# Interface edits in a minibinder against a winged helix-turn-helix regulator

The starting design was an 83-residue minibinder set against a winged helix-turn-helix transcriptional regulator from Thiotrichales. All structures and binding outcomes described here were computed, and none was measured in an assay.

Target sequence: MATKTDNSQIGLDTIDRKLLRELQRNSKITNAELAKLVNLSPTPCLERVKRLQEQGYIERYTAILNPDKLGYNLLAFIEITLDRTNRNVFDEFAVFVKQIDAIQECHMIAGGFDYLVKARFKTMKEYRQFLGTTFGNHPAILSTKTYVVMESVKENSPLAIVK

Starting design: RRFVAEMSFDRRRNLLSIGGREFEVRDIVLTYYDLGGRLRTKVLAAPPRDSDEALRAILAQAAPAFDEFERVYRRFLAERRAR

This is the structural model for those sequences.
């Protein structure tokens, strides 16, 4: 029989998968409580969590804020079409996007437009300023189409980790 | 329902759409009397389409439409939260 090192599950066993599920639910859980949930003593539990971080299965810890309570009431999805001439327009756009605080996500799309952007604004004045700055600083942007979100039905859901 | 929650801008056409309303910057024709009492016509050309000046002009012209869009949008948000 071949060694277990060749399995598709080499980095994750059943305990590792349960740790990931519990940490997605509440990453402020104490190590003592987490160890109880996976039937380990605290030291091996901590060592496993550290390994999952070192191996990149846990990318980072962060808080999910309530945008409505913070005044970010305008959620928009923006389709962006670039001039596809043989220049570094896509690389230049990607650098620009990373500097824009209003943009939470930017994805290159295989379809009728080039990028799908998720952005949040407090006011339409901020959105208008965003348009002026974006088009003014990036002449390669040919067009945009913005869909303003009327209701978020499901957002920020955890990854499903199979038992 | 009747609220059109879409906006778009096409640089080549210099065409902005906000909730179904379209905006375009065009030439302005002025008619005035000169110092000699003669009727004169002056054409103020619109900025070139694909230019920063045209972009700023359209955004300025459309400012009231952005404000109206926001009022309607905020009303829809408030109604949904009351449920």
């Amino acid at each position: 029989m071949a060694t277990k090192t060749d399995n598709s599950q080499i980095g994750l066993d059943t305990i590792d998968r349960k740790l990931l599920r519990e940490l997605q639910r509440n990453s402020k859980i104490t190590n003592a409580e987490l160890a109880k949930l996976v039937n380990l003593s605290p030291t091996p539990c901590l060592e496993r969590v550290k390994r999952l971080q070192e191996q990149g299965y846990i990318e980072r810890y962060t808080a999910i804020l309530n945008p409505d309570k913070l005044g970010y009431n305008l959620l928009a999805f923006i389709e962006i079409t670039l001039d596809r001439t043989n220049r570094n327009v896509f690389d230049e756009f990607a650098v620009f996007v990373k500097q824009i605080d209003a943009i939470q996500e930017c994805h290159m799309i295989a379809g009728g437009f080039d990028y799908l952007v998720k952005a949040r604004f407090k006011t339409m004045k901020e959105y208008r300023q965003f348009l002026g700055t974006t088009f003014g600083n990036h002449p390669a942007i040919l067009s945009t189409k913005t869909y303003v979100v009327m209701e978020s039905v499901k957002e920020n859901s955890p990854l499903a980790i199979v038992k | 329902r009747r609220f059109v929650a879409e906006m778009s801008f096409d640089r080549r056409r210099n065409l902005l759409s906000i909730g179904g309303r379209e905006f375009e910057v065009r030439d302005i024709v002025l008619t005035y009397y000169d110092l000699g009492g003669r009727l004169r016509t002056k054409v103020l050309a619109a900025p070139p389409r694909d230019s920063d000046e045209a972009l700023r002009a359209i955004l300025a012209q459309a400012a009231p439409a952005f404000d109206e869009f926001e009022r309607v949008y905020r009303r829809f948000l408030a109604e949904r939260r009351a449920r």

The binder's first strand and its flanking loops paired, backbone to backbone, with the target strand running from Leu142 to Val148. A binder helix lay alongside, covering the target's helical surface from Met124 to Phe135 and reaching its Asp68, Asn73 and Met150. Each trial edited the incumbent, the best design up to that point, and was compared with it.

Trial 1. Ala5Phe + Arg11Trp changed the loops on either side of the binder's first strand. Ala5 had paired with the backbone of target Val148, while Arg11 had hydrogen-bonded to that of target Phe135, His138, Ile141 and Leu142. Predicted affinity was lower, and the starting design stayed. The variant could not be placed reliably, so the loss of arginine's hydrogen bonds and crowding at position 5 were only possible explanations.

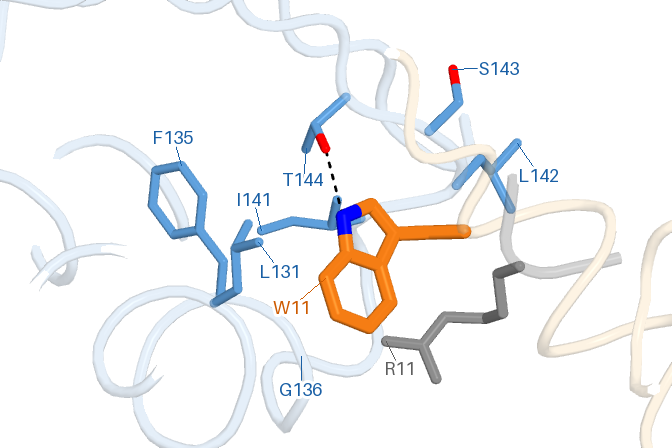
Arg11Trp near target Phe135, Ile141 and Leu142, with the old side chain in gray, the new one in orange and target residues in blue. Here and below, any dashes link polar atoms that lie close in one sampled model; a bond that most other predictions lack is treated as absent in the text.

Trial 2. Leu55Glu + Arg80Ile altered the binder helix, where Leu55 had rested against target Gly132 and Phe135, and Arg80 had formed a salt bridge with target Glu151. The pair lowered predicted affinity and was dropped. No dependable binding mode emerged, although placing a charge on a nonpolar patch or removing an ion pair could each have been costly.

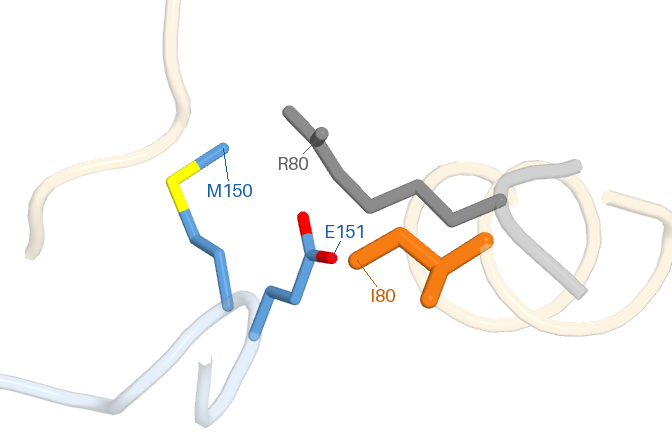
Arg80Ile beside target Met150 and Glu151.

Trial 3. Asp52Asn replaced a helix residue that had only grazed target Gly136. Predicted affinity was higher, and the variant became the incumbent. Asn52 hydrogen-bonded to the backbone of Gly136. The likely reason was that an amide can donate a hydrogen bond to a carbonyl oxygen, which a charged aspartate cannot.

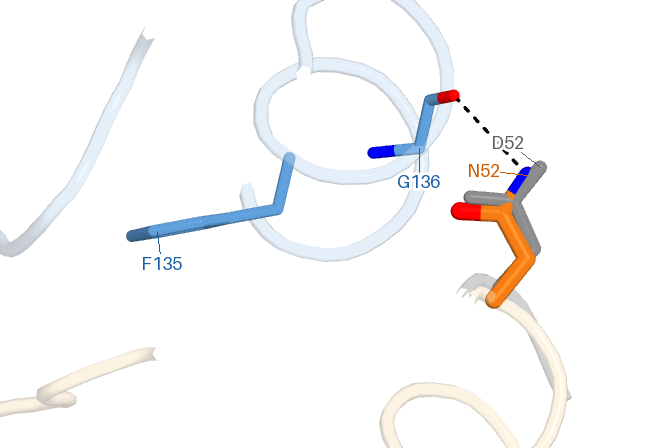
Asp52Asn with target Phe135 and Gly136.

Trial 4. Met7Phe + Phe9Trp + Leu77Arg combined two strand edits with one in the helix. Met7 had nestled against target Met124, Tyr127 and Thr146, Phe9 had met target Phe135, and Leu77 had brushed target Asn73 and Met150. The combination gave much lower predicted affinity and was discarded. With no trustworthy model of the complex, the loss could not be assigned to any one edit.

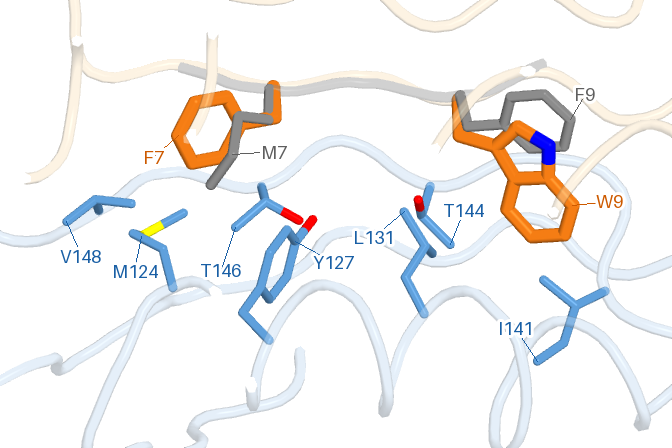
Met7Phe and Phe9Trp among target Met124, Tyr127, Leu131 and Thr146.

Trial 5. In Ile18Val + Phe76Ala, the first edit fell in the binder's second strand, without lasting target contact, and the second removed a ring that had leaned on target Met150. This design had higher predicted affinity and took over as incumbent. Val18 stayed out of the interface and Ala76 scarcely reached Met150, but binder Leu77 now packed against that methionine. Binder Tyr73 added packing with target Val149, and binder Asp67 formed a salt bridge with target Arg128. Removing the ring may have let the helix settle, though the two edits were not separated.

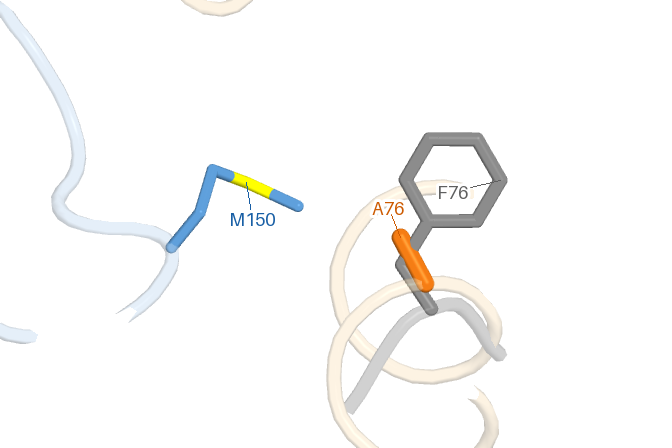
Phe76Ala next to target Met150.

Trial 6. Phe9Trp + Leu77Arg replaced a strand residue lying against target Phe135 and a helix residue lying against target Met150. Predicted affinity came out higher, and both edits were carried forward. Trp9 kept the backbone bond to target Thr144 and packed against target Leu131 and Gly136. Arg77 retained the Met150 contact while adding a salt bridge to target Asp68 and a hydrogen bond to the backbone of target Asn73. The broader ring, the new polar links or both could have contributed.

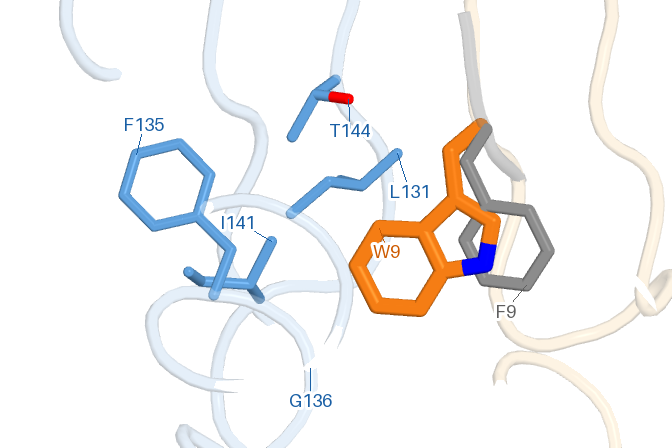
Phe9Trp with target Leu131, Phe135, Gly136 and Thr144.

Trial 7. Met7Phe + Arg56Leu changed the methionine facing target Met124, Tyr127 and Thr146, together with a helix arginine in marginal contact with target Asn137. Predicted affinity was far lower, leaving the incumbent in place. Phe7 kept the methionine's partners and added target Val148, while Leu56 met target Gly132. Nearby, binder Trp9 lost target Gly136, and binder Leu59 moved from target Arg128 to Leu131. The added contacts apparently did not amount to a better fit.

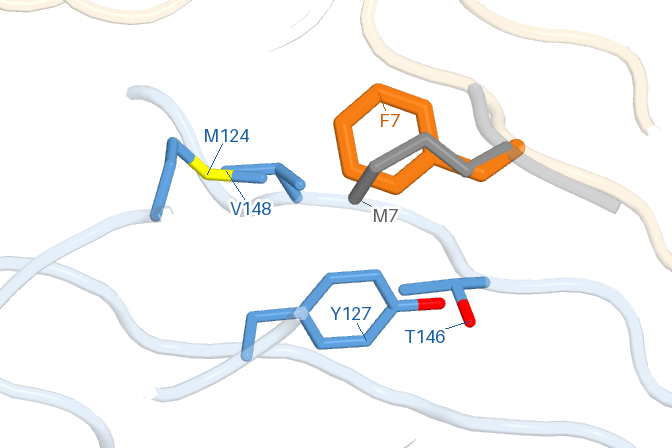
Met7Phe with target Met124, Tyr127, Thr146 and Val148.

Trial 8. Met7Phe was made alone, at the same site between target Met124, Tyr127 and Thr146. It gave much lower predicted affinity and was not kept. The ring again reached target Val148, and binder Trp9 and Leu59 shifted as before, so the preceding loss had not required Arg56Leu. In this sequence background, a rigid ring may have been harder to accommodate than flexible methionine.

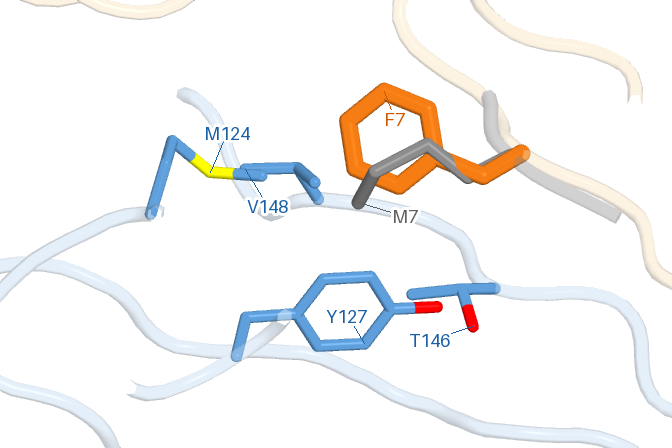
Met7Phe amid target Met124, Tyr127, Thr146 and Val148.

Trial 9. Glu70Lys + Arg81Phe altered two charged helix residues. Glu70 had lain against target Thr123 and Met124 and hydrogen-bonded to the Met124 backbone, while Arg81 had paired with target Asp68. Predicted affinity fell far below the incumbent's, and both edits were dropped. Lys70 retained only packing with Met124, and Phe81 lay against target Glu151. Binder Tyr73, Arg74 and Arg77 each lost a polar link as well. Glutamate probably suited the exposed backbone amide at the start of the target helix, although the loss of ion pairing with Asp68 may also have mattered.

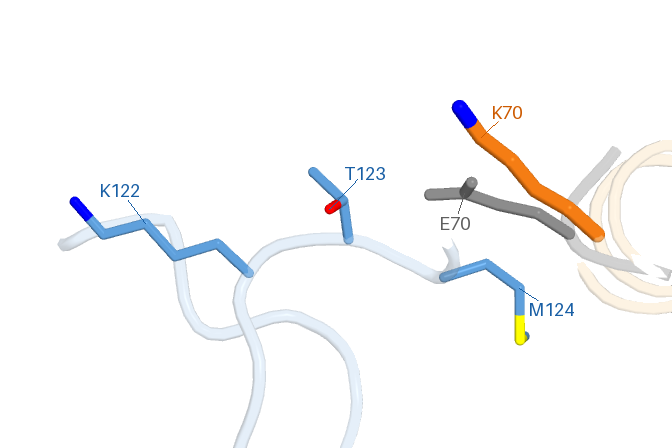
Glu70Lys beside target Lys122, Thr123 and Met124.

Trial 10. Glu6Val + Tyr73Leu involved both strand and helix. Glu6 had touched target Tyr147. Binder Tyr73 had packed against target Leu74, Val148 and Met150 and hydrogen-bonded to the backbone of target Asn73 and Val149. The result was a much lower predicted affinity, so the incumbent stood. Val6 contacted target Lys145 and Tyr147, whereas Leu73 kept only Val148 and Met150. Losing tyrosine's reach and hydroxyl seemed the likelier cause, but that edit was not isolated.

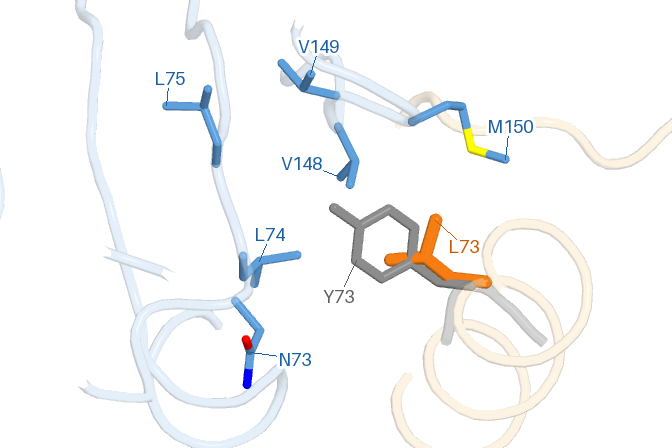
Tyr73Leu among target Asn73, Leu74, Val148, Val149 and Met150.

Trial 11. Phe66Met replaced a ring on the binder helix that had sat against target Met124, Tyr127 and Arg128. This single edit lowered predicted affinity sharply and was rejected. Met66 touched the same residues, so its partners alone did not explain the loss. A broad, flat ring perhaps filled the site better than a thin, flexible chain.

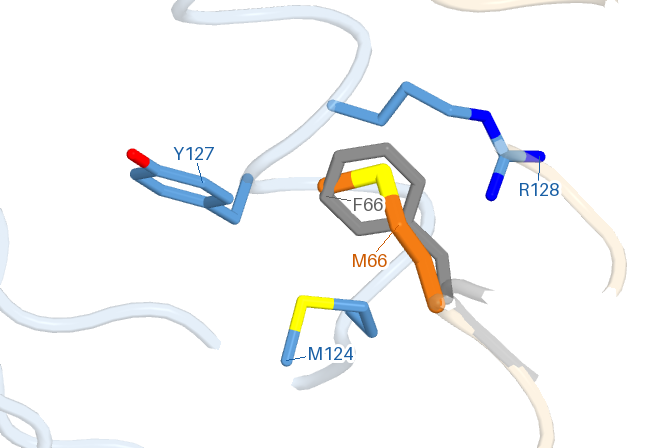
Phe66Met against target Met124, Tyr127 and Arg128.

Trial 12. Trp9Phe + Arg56Asp restored the original strand residue and reversed a charge on the helix. Trp9 had contacted target Leu131 and Gly136, and Arg56 had just reached target Asn137. Predicted affinity was lower, and neither edit was retained. Phe9 returned to target Phe135, binder Arg11 rearranged its hydrogen bonds, and Asp56 made no persistent contact. This was consistent with a preference for tryptophan, although the charge reversal could have contributed.

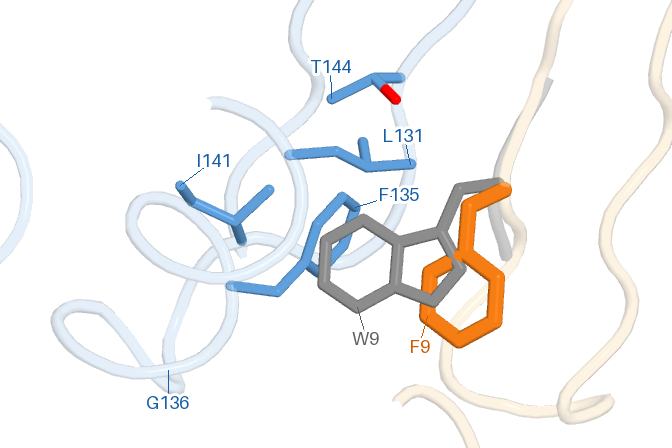
Trp9Phe near target Leu131, Phe135 and Gly136.

Trial 13. Ala5Gly removed the methyl group from a loop residue whose backbone paired with target Val148. The variant had lower predicted affinity, and alanine stayed. Gly5 kept the backbone bond, with scattered gains and losses elsewhere that offered no clear explanation. Glycine's flexibility may have made the strand pairing more costly to form.

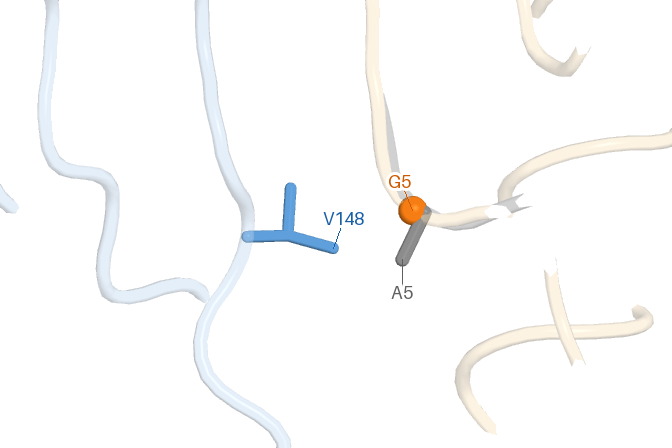
Ala5Gly opposite target Val148.

Trial 14. Val4Asn + Met7Phe + Ile28Ala changed two loop residues that lacked stable target contacts, along with the methionine against target Met124, Tyr127 and Thr146. Predicted affinity was higher, and all three edits entered the incumbent. Asn4 and Ala28 remained out of steady contact, and Phe7 again added target Val148. This time binder Trp9 held on to target Gly136, binder Ala5 packed against Val148, and binder Asp67 formed a salt bridge with target Arg128. Since Met7Phe alone had been strongly unfavorable, one or both loop edits presumably helped accommodate the ring, though the contacts did not show how.

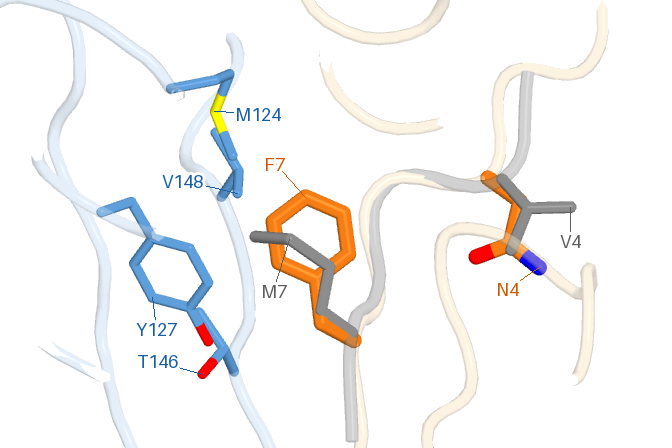
Met7Phe and Val4Asn with target Met124, Tyr127, Thr146 and Val148.

Trial 15. Phe66Val + Tyr73Phe trimmed two aromatic residues of the helix. Phe66 had covered target Met124, Tyr127 and Arg128, and Tyr73 had hydrogen-bonded to the backbone of target Asn73 and Val149. Predicted affinity was lower, and the incumbent was unchanged. Val66 no longer reached Tyr127, and Phe73 kept its packing but lost the hydrogen bonds. Binder Ala5 also came unpaired from target Val148. Either the smaller side chain or the missing hydroxyl could have been responsible.

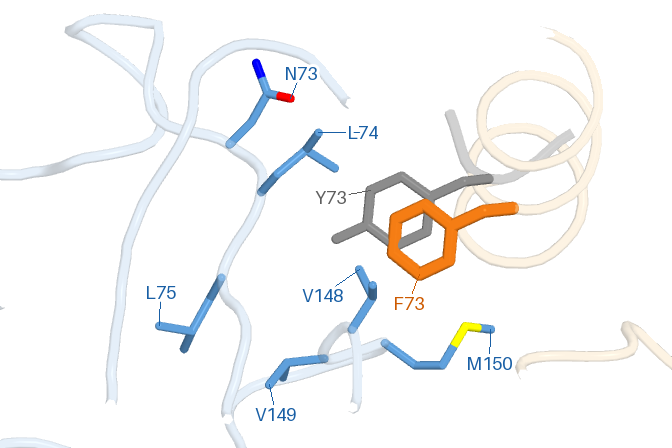
Tyr73Phe among target Asn73, Leu74, Val148, Val149 and Met150.

The best design overall came from trial 14 and had far higher predicted affinity than the start, with a confidently modelled interface. It carried Val4Asn + Met7Phe + Phe9Trp + Ile18Val + Ile28Ala + Asp52Asn + Phe76Ala + Leu77Arg.

Final design: RRFNAEFSWDRRRNLLSVGGREFEVRDAVLTYYDLGGRLRTKVLAAPPRDSNEALRAILAQAAPAFDEFERVYRRARAERRAR

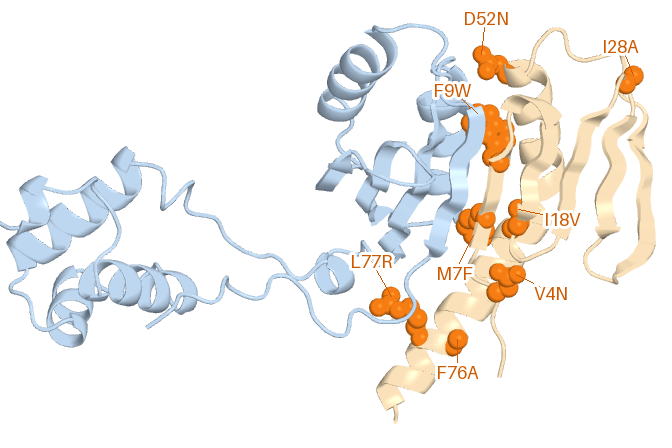
The final complex, with the target in pale blue, the binder in pale orange and side chains that differ from the start as orange spheres.

The predictions favored a binder that paired with the target's Leu142 to Val148 strand through the backbone of positions 5, 7, 9 and 11. Along that binder segment, they favored alanine at 5, a large hydrophobic residue at 7, tryptophan at 9 and a hydrogen-bonding arginine at 11. On the binder helix, they favored phenylalanine at 66 against target Met124 and Tyr127, and side chains able to bond to the target's backbone: asparagine at 52, glutamate at 70 and tyrosine at 73. The preferred designs also had a small residue at 76 and arginines at 77, 80 and 81 facing target Asp68 and Glu151. Of these preferences, only those at 5, 7, 52 and 66 were tested by single edits.

The predictions disfavored glycine at binder position 5, nonaromatic replacements at 66, and phenylalanine at 7 without the accompanying loop edits. They also disfavored combinations that put a charge at 55, reversed the charge at 70, removed the hydroxyl at 73 or exchanged interface arginines for hydrophobic residues.